# Shaping an antibody interface against a DUF1330 protein

The target is a DUF1330 domain-containing protein, or possibly one domain of it. Its site spans helical surfaces and the neighbouring strands and loops.

Target sequence: MPKGYVIITEDIKDPAGMAEYAKAAGPTMGGATILAVDQKAEVVEGTWHGTQTVVLEFPSVEAAREWYFSDAYQAAAKIRQSVADCNGVILSGFSS

Starting antibody Fv: VH: EVQLLESGGGLVQPGGSLRLSCAASGFTLSGDATNWVRQAPGKGLEWVSSILPSGRTTYYADSVKGRFTISRDNSKNTLYLQMNSLRAEDTAVYYCAGYSASTFEAVWGQGTTVTVSS VL: DIQMTQSPSSLSASVGDRVTITCRSSQRNSLLINWYQQKPGKAPKLLIFVIDLLESGVPSRFRGSGSETDFTLTISGLQPEDSATYYCQQSRYGIQTFGGGTKVEIK

Computed backbone of the complex, before any changes:
């Protein structure tokens, strides 16, 4: 089954509020592996949104969707969206 | 206000079956992943199984895979663990654990005891 | 899958002491590390999640830290009510693994 990935870029407006987001989101994250939380991504072509890029890996796209759209994560996501301008995607890895 | 209450434990012979229940009050189980965790007498904590919000995605520890089945009835706000082909090493206190999205709280029950003995 | 090696298995310390409990994961990077406190006859209580974030209501004398494969729980200024068994826990791909536990006793 292909892995599922979530990439969120965050243009952080309120760093203290991001700490509140982390506290709300952390307990929901058990199905994920955190691959990157990078505040210094090197832009190698084009433009890149946000000051922080987060890359998460899940056992499947379905697991990623279950997490992202869960009530628990969406409650945390409202905090994130109130303190950062964000782009997010869910994407599928290759079959392994 | 938020609570989880396990039930269904008891004494059972090796090879037998038992069904555990975990009723939630004050919050909705399907709002996040929910889990079974067990603790053998005098031993540490061991994760057993998880079920995701849709009820379609489940995970199991290798030690129980193929013998235990996690499920949830959303209309009763209740988590279940069906345990088949029980072994002496399954003897433990079984806890359910979840997370309340409305209060941002981790929630654990008080546990139910399963004893597998001839 | 993932093994969590927790040490020490037990320790005895005086009120006011600084104690440190360690967990080592068999796998690197991208680890969701939680710490739990369990008192005899009670359910576990979440203390720390995502390595170093304190659960609501947890005293600031508890601190989590670590990276890669090595993680610590530190109690600065041990109190009588901290007598308990402490567990680290990791999640990866929906699979959860607890450390073996550390029993903390007050002299």
């Amino acid at each position: 089954m292909p892995k599922g990935y979530v990439i969120i870029t965050e243009d952080i407006k309120d760093p203290a509020g991001m700490a509140e987001y982390a506290k709300a989101a952390g307990p929901t994250m058990g199905g994920a592996t955190i691959l990157a939380v990078d505040q210094k991504a090197e832009v190698v072509e084009g433009t890149w949104h946000g000051t922080q890029t987060v890359v998460l890996e899940f056992p499947s796209v379905e697991a990623a969707r279950e997490w992202y759209f869960s009530d628990a994560y969406q409650a945390a996501a409202k905090i994130r969206q109130s303190v950062a301008d964000c782009n997010g995607v869910i994407l599928s890895g290759f079959s392994s | 206000e938020v609570q989880l209450l396990e039930s269904g434990g008891g004494l059972v012979q090796p090879g037998g079956s038992l069904r555990l229940s975990c009723a939630a009050s004050g919050f909705t189980l399907s709002g996040d992943a929910t889990n079974w965790v067990r603790q053998a007498p005098g031993k540490g904590l061991e994760w057993v199984s998880s079920i995701l919000p849709s009820g379609r995605t489940t995970y199991y520890a290798d030690s129980v895979k193929g013998r235990f089945t996690i499920s949830r009835d959303n209309s009763k706000n209740t988590l279940y663990l069906q345990m088949n082909s029980l072994r002496a090493e399954d003897t433990a206190v079984y806890y359910c654990a979840g997370y309340s999205a409305s209060t941002f709280e981790a929630v654990w029950g008080q546990g139910t005891t399963v004893t597998v003995s001839s | 899958d993932i093994q969590m090696t927790q040490s020490p298995s037990s320790l005895s310390a005086s009120v006011g002491d600084r104690v440190t409990i360690t967990c080592r994961s068999s796998q690197r990077n991208s680890l969701l590390i939680n710490w739990y406190q369990q008192k005899p006859g009670k359910a576990p209580k979440l203390l720390i999640f995502v390595i170093d974030l304190l659960e609501s209501g947890v005293p600031s004398r508890f601190r989590g830290s670590g990276s890669e494969t090595d993680f610590t729980l530190t109690i600065s200024g041990l109190q009588p009510e901290d007598s308990a068994t402490y567990y680290c826990q990791q999640s990866r791909y929906g699979i959860q693994t607890f450390g073996g536990g550390t029993k903390v006793e007050i002299k």

Every structure and binding effect here is computed, not measured. Positions marked HC or LC belong to the antibody's heavy or light chain, each numbered sequentially; unmarked residues are the target's. Each variant is compared with the baseline, the best design so far.

## CDR-L3 and the heavy-chain loops

How does swapping LC glycine 94 to asparagine affect the bound state? It is predicted to be stabilised, and the variant becomes the baseline. This CDR-L3 position, which only grazed Gly30 and Gly31, now makes a backbone-to-backbone hydrogen bond with Gly30. Since that bond uses no side-chain atoms, asparagine probably helps by settling the loop's shape.

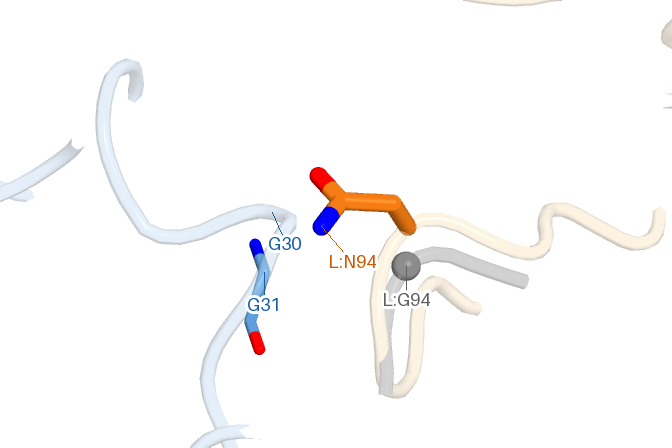
LC glycine 94 (gray) to asparagine (orange), beside target Gly30 and Gly31 (blue). Only one of the repeated predictions is pictured each time, with dashes for its possible hydrogen bonds; some don't hold up in repeat predictions, and the text doesn't count them.

Do HC tyrosine 99 to phenylalanine and HC phenylalanine 104 to leucine strengthen the hold? No, predicted binding gets much weaker. In CDR-H3, HC Phe99 keeps Pro27 and Ala72 and adds Thr28, but HC Leu104 only brushes Ala24 and Ala75, where the ring had packed. That lost packing is the likelier cause, though neither swap is tried alone.

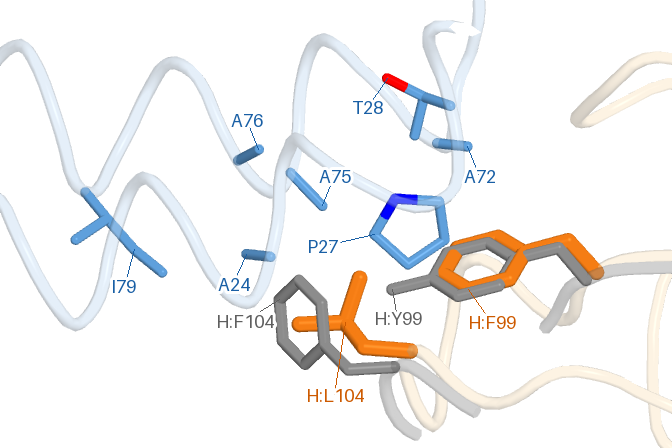
HC tyrosine 99 to phenylalanine and HC phenylalanine 104 to leucine, with Ala24, Pro27, Thr28, Ala72 and Ala75.

Are HC glycine 31 to histidine and HC threonine 57 to tyrosine a gain or a loss? Seemingly a large loss: the complex cannot be modelled reliably. In the baseline, HC Gly31 in CDR-H1 forms backbone hydrogen bonds with Asp71 and Ala72, and HC Thr57 in CDR-H2 hydrogen-bonds to Glu66. Either ring may be too bulky at such close range.

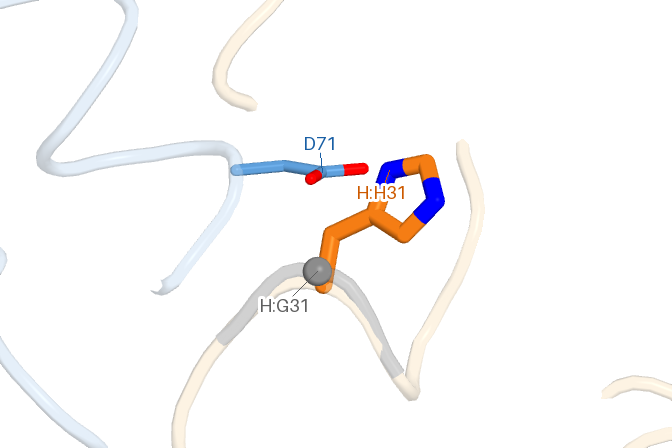
HC glycine 31 to histidine, near Asp71.

What do HC leucine 52 to glycine, LC valine 50 to leucine and LC tyrosine 93 to phenylalanine do to the bound state? They stabilise it in the prediction, and all three carry forward. LC Phe93 gives up a hydrogen bond to Glu57 but still packs on Glu57, Phe58 and Pro59, and adds Lys3 and Ala32. LC Leu50 stays against Gly26. HC Gly52 nearly loses Glu66, while HC Ser54 and HC Gly55 gain contacts with it. The ring's broader packing may help, but credit cannot be divided.

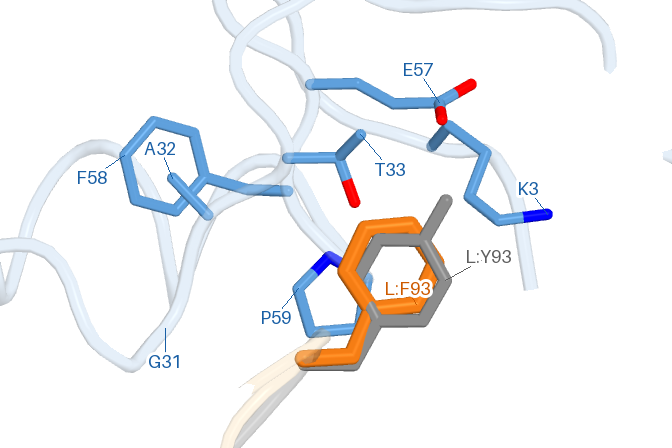
LC tyrosine 93 to phenylalanine, with Lys3, Ala32, Glu57, Phe58 and Pro59.

## CDR-H2 and the light-chain loops

Do HC glycine 55 to arginine and LC asparagine 29 to phenylalanine tighten binding? No, predicted binding stays roughly level, and the baseline stands. HC Arg55 keeps the backbone hydrogen bond to Glu66 without adding a salt bridge. LC position 29 merely grazes Thr33 instead of Ile34, so neither new side chain finds much to hold.

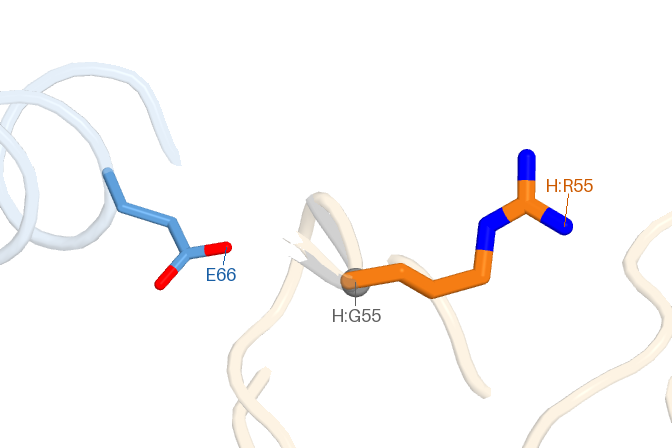
HC glycine 55 to arginine, beside Glu66.

Would you call HC arginine 56 to phenylalanine with LC serine 91 to glycine a gain or a loss? A loss, by the prediction. HC Phe56 keeps the Glu62 packing and Glu66 backbone bond, but removes a positive charge beside two glutamates, which may matter. LC Gly91 nearly lets go of Gly30, and new contacts from LC Phe93 to that loop apparently do not compensate.

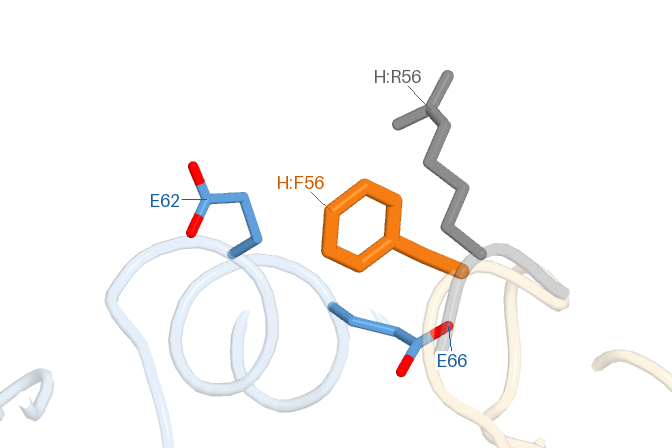
HC arginine 56 to phenylalanine, with Glu62 and Glu66.

How does the bound state respond to HC proline 53 to phenylalanine and LC leucine 32 to methionine? It is predicted to be greatly destabilised, with no dependable binding arrangement. The proline had packed on Glu66 and Ser70, the leucine on Met29, Gly30 and Ile34. Replacing proline may disturb the shape of CDR-H2, although either swap could contribute.

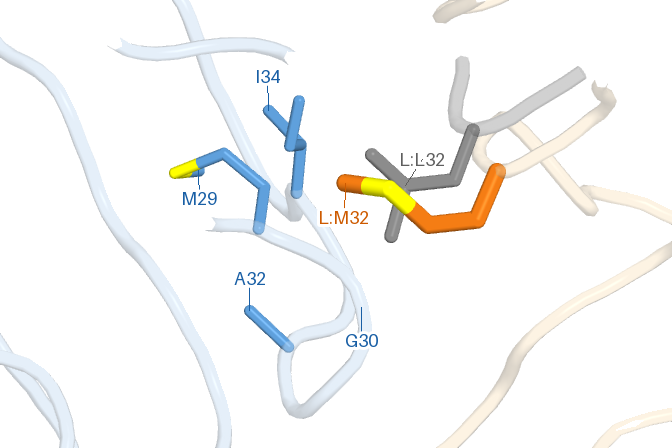
LC leucine 32 to methionine, with Met29, Gly30, Ala32 and Ile34.

## Around Ala72 and the helices

Do HC glycine 31 to serine and HC tyrosine 99 to leucine strengthen the hold? Yes, predicted binding improves, giving a new baseline. HC Ser31 keeps the backbone bond to Ala72 but drops the one to Asp71. HC Leu99 keeps Pro27 and Thr28 while leaving Ala72, and HC Phe104 gains Ala76. The smaller side chain at HC 99 may let that ring settle against the helix, though the swaps are not separated.

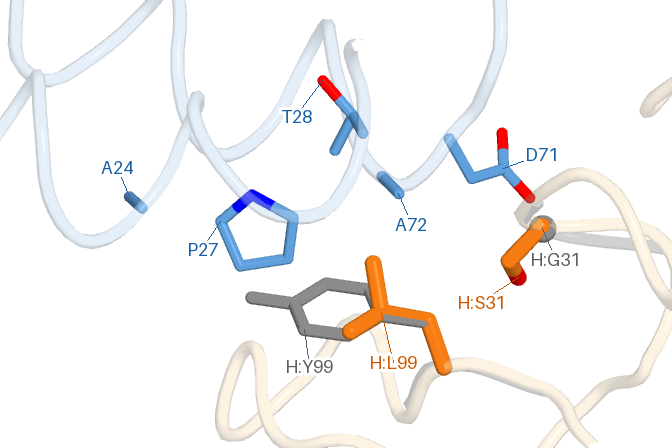
HC tyrosine 99 to leucine and HC glycine 31 to serine, with Pro27, Thr28, Asp71 and Ala72.

Are HC arginine 56 to histidine and LC arginine 92 to lysine a gain or a loss? The prediction suggests a wash, so neither is kept. HC His56 retains the old contacts and adds a hydrogen bond to Glu62. LC Lys92 loses arginine's hydrogen bond to Thr33 and salt bridge with Glu57. The two effects may cancel.

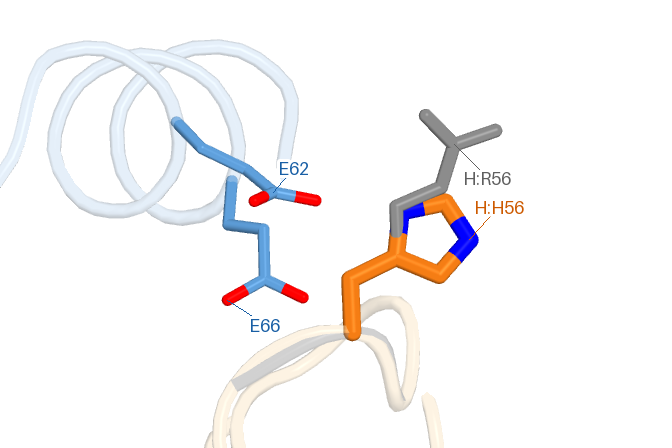
HC arginine 56 to histidine, with Glu62 and Glu66.

What is the impact of HC serine 54 to lysine and HC alanine 101 to methionine? The modelled bound state is strongly destabilised. HC Lys54 still packs on Glu66 but loses both of serine's hydrogen bonds to it. HC Met101 adds Asp71 to its Ala72 contact. A short hydroxyl seems to suit Glu66 better than a long, flexible cation, though methionine may share the blame.

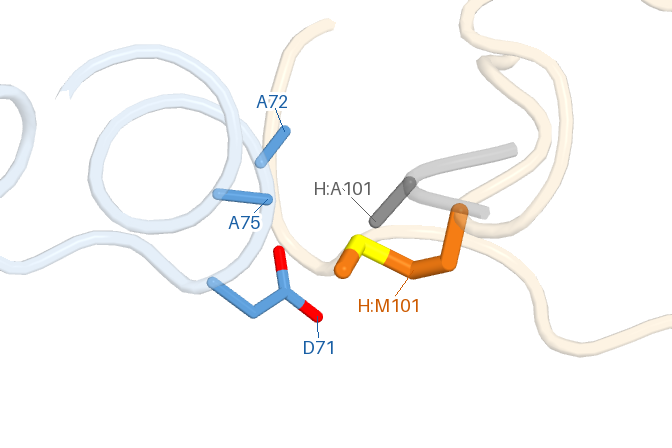
HC alanine 101 to methionine, with Asp71, Ala72 and Ala75.

Do HC aspartate 32 to glutamate and LC asparagine 29 to tyrosine improve the grip? No, it is expected to weaken sharply. HC Glu32 reaches beyond Ala72 to Thr28, Trp67 and Ser70, hydrogen-bonding to the last, while LC Tyr29 only skims Thr33. Meanwhile, HC Ser31 loses its backbone bond to Ala72, and HC Ser54 and HC Gly55 lose theirs to Glu66. The longer acid may push these loops out of place.

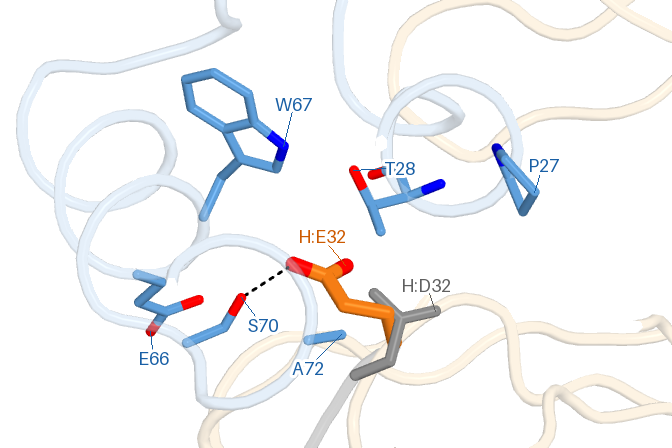
HC aspartate 32 to glutamate, with Thr28, Trp67, Ser70 and Ala72.

Is a variant with HC glycine 52 to lysine and LC phenylalanine 49 to glutamine a gain or a loss? Seemingly a heavy loss, as no trustworthy model of the complex emerges. The framework ring of LC Phe49 had covered Lys23, Gly26 and Pro27, a surface polar glutamine probably suits less well. Lysine may also crowd the spot where glycine hardly reached Glu66.

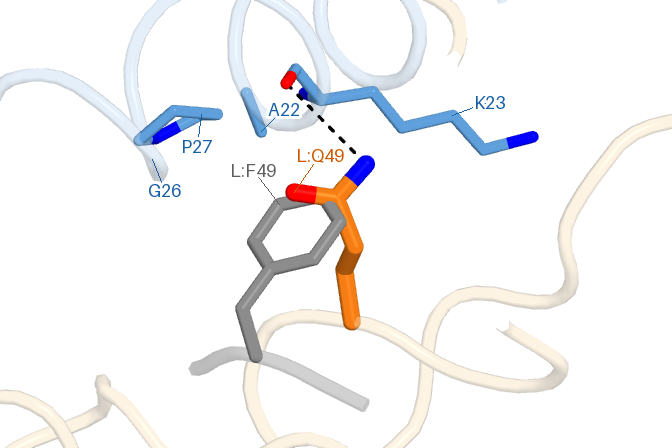
LC phenylalanine 49 to glutamine, with Ala22, Lys23, Gly26 and Pro27.

How do HC glycine 52 to leucine and HC threonine 57 to isoleucine affect the bound state? It is predicted to be stabilised, and this becomes the baseline. The restored HC Leu52 packs on Ala63 and Glu66. HC Ile57 keeps Glu62 and Ala63 but gives up threonine's contacts with Glu66, including a hydrogen bond. Together they plausibly form a nonpolar cover over Ala63 that outweighs the lost bonding.

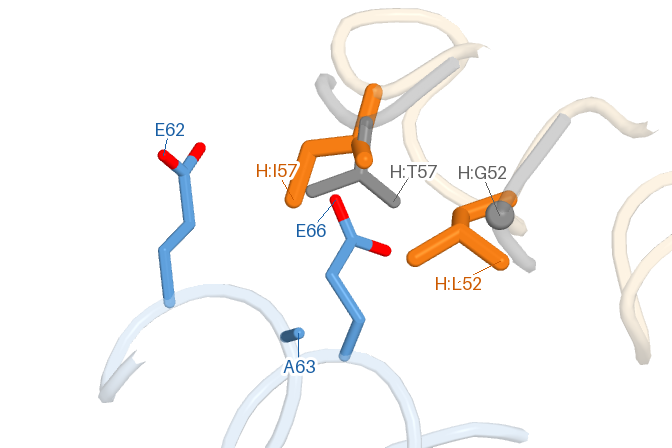
HC threonine 57 to isoleucine and HC glycine 52 to leucine, with Glu62, Ala63 and Glu66.

## The strands and the Glu66 patch

Do LC serine 30 to methionine and LC leucine 32 to methionine strengthen binding? No, the predicted hold weakens. In CDR-L1, LC Met30 loses serine's contact with Ile34, while LC Met32 packs on Met29 and Ile34 as leucine did. Methionine's flexibility may carry a cost, but the contacts do not settle the cause.

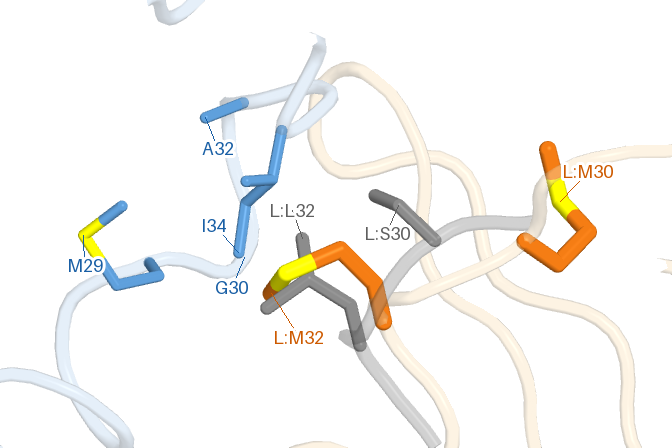
LC leucine 32 to methionine and LC serine 30 to methionine, with Met29, Gly30, Ala32 and Ile34.

Are HC leucine 52 to glutamate and HC tyrosine 59 to serine a gain or a loss? A large predicted loss, leaving the complex's arrangement uncertain. The leucine had packed on Ala63 and Glu66, whereas the tyrosine only brushed Pro59 and Ala63. Placing an acid beside Glu66 probably brings repulsion, though losing the ring could also matter.

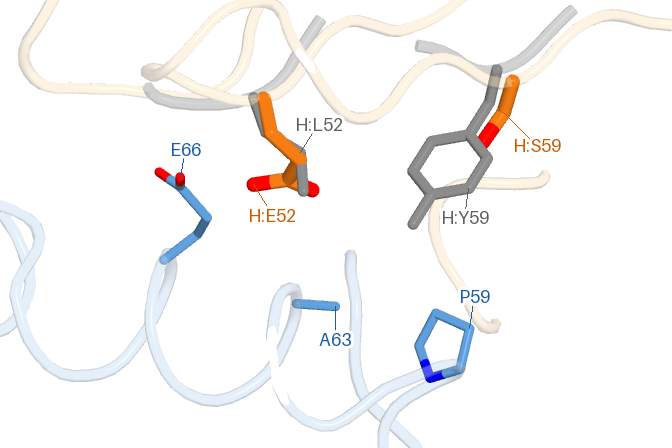
HC leucine 52 to glutamate and HC tyrosine 59 to serine, with Pro59, Ala63 and Glu66.

What does LC serine 30 to valine do to the bound state? It is essentially unaltered in the prediction, and serine stays. Valine makes no lasting contact with the target, so serine's packing on Ile34 appears dispensable. That lost contact is therefore unlikely to explain the double-methionine result.

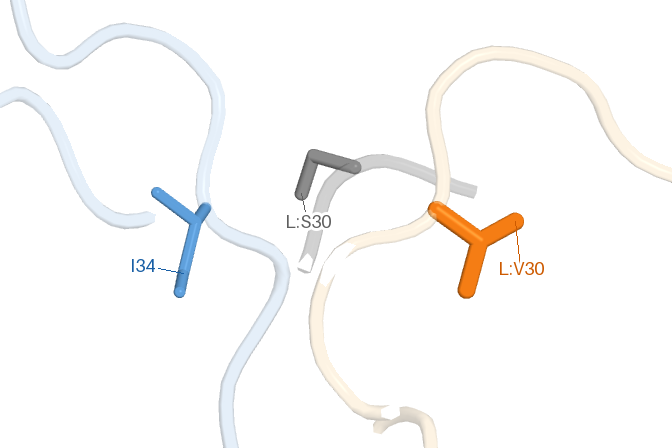
LC serine 30 to valine, near Ile34.

Do HC proline 53 to lysine and LC leucine 50 to methionine strengthen the hold? No, computed binding gets weaker. Where proline packed on Glu66, HC Lys53 hydrogen-bonds to Glu66 and the Phe69 backbone and touches Ser70. LC Met50 adds Ile34 to Gly26, but HC Leu52 loses Glu66. The added contacts do not explain the decline; losing proline's rigidity might.

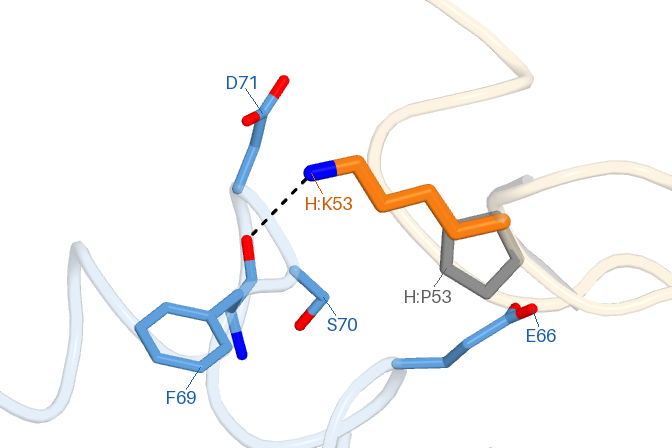
HC proline 53 to lysine, with Glu66, Phe69, Ser70 and Asp71.

Would you expect a gain or a loss from HC serine 54 to arginine, LC leucine 50 to valine and LC phenylalanine 93 to valine? The prediction is a steep loss. HC Arg54 forms a salt bridge with Glu62, but loses serine's side-chain bond to Glu66 and approaches the like-charged Arg65. LC Val50 keeps Gly26. LC Val93 gives up the ring's broad packing, and its neighbours lose hydrogen bonds to Thr33 and Gly30. Both the arginine and the missing ring are plausible causes.

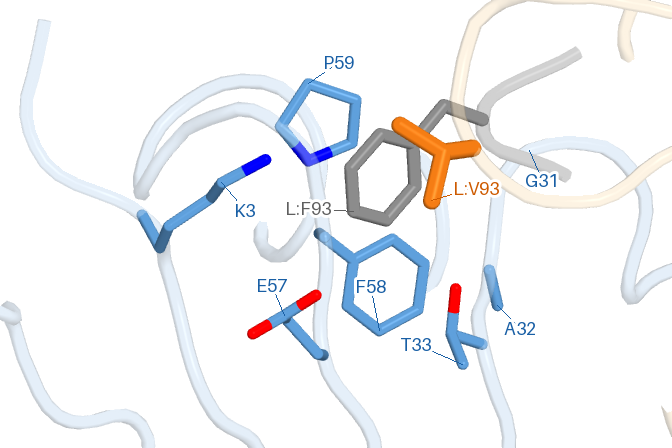
LC phenylalanine 93 to valine, with Lys3, Ala32, Glu57, Phe58 and Pro59.

## What the target wants

The best design has a confidently modelled interface and is predicted to bind far better than the start. It carries six changes: HC Ser31, HC Ile57, HC Leu99, LC Leu50, LC Phe93 and LC Asn94.

Final sequence: VH: EVQLLESGGGLVQPGGSLRLSCAASGFTLSSDATNWVRQAPGKGLEWVSSILPSGRITYYADSVKGRFTISRDNSKNTLYLQMNSLRAEDTAVYYCAGLSASTFEAVWGQGTTVTVSS VL: DIQMTQSPSSLSASVGDRVTITCRSSQRNSLLINWYQQKPGKAPKLLIFLIDLLESGVPSRFRGSGSETDFTLTISGLQPEDSATYYCQQSRFNIQTFGGGTKVEIK

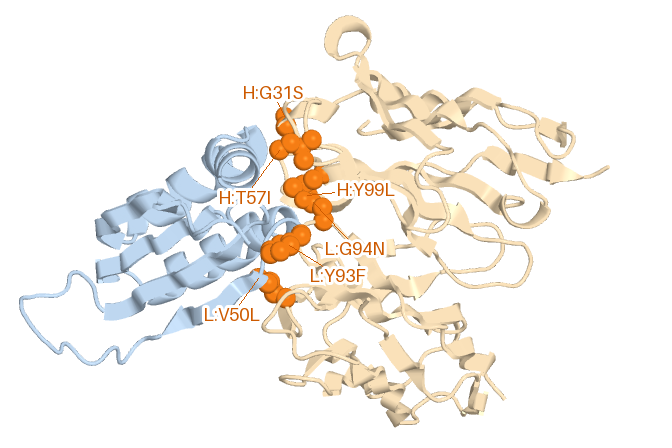
The final complex, with the target pale blue, the binder pale orange and side chains that differ from the start as orange spheres.

Because most swaps come in groups, few preferences are isolated. The predictions favor aromatic rings at HC 104 against Ala24 and Ala75, at LC 49 over Gly26 and Pro27, and at LC 93 across Glu57 to Pro59. They favor aliphatic packing from HC Leu52 and HC Ile57 around Ala63, HC Leu99 on Pro27 and Thr28, and LC Leu32 on Met29 and Ile34.

For polar contacts, they favor HC Ser54 bonding to Glu66, with HC Pro53 beside it and a polar partner for Glu62 at HC 56. Backbone bonds come from a small residue at HC 31 to Ala72 and from LC Asn94 to Gly30.

The predictions disfavor charged residues at HC 52, long cations at HC 54, a longer acid at HC 32, bulky rings at HC 31 or HC 57, and removal of the three packing rings. Added contacts are a poor guide when they displace existing ones.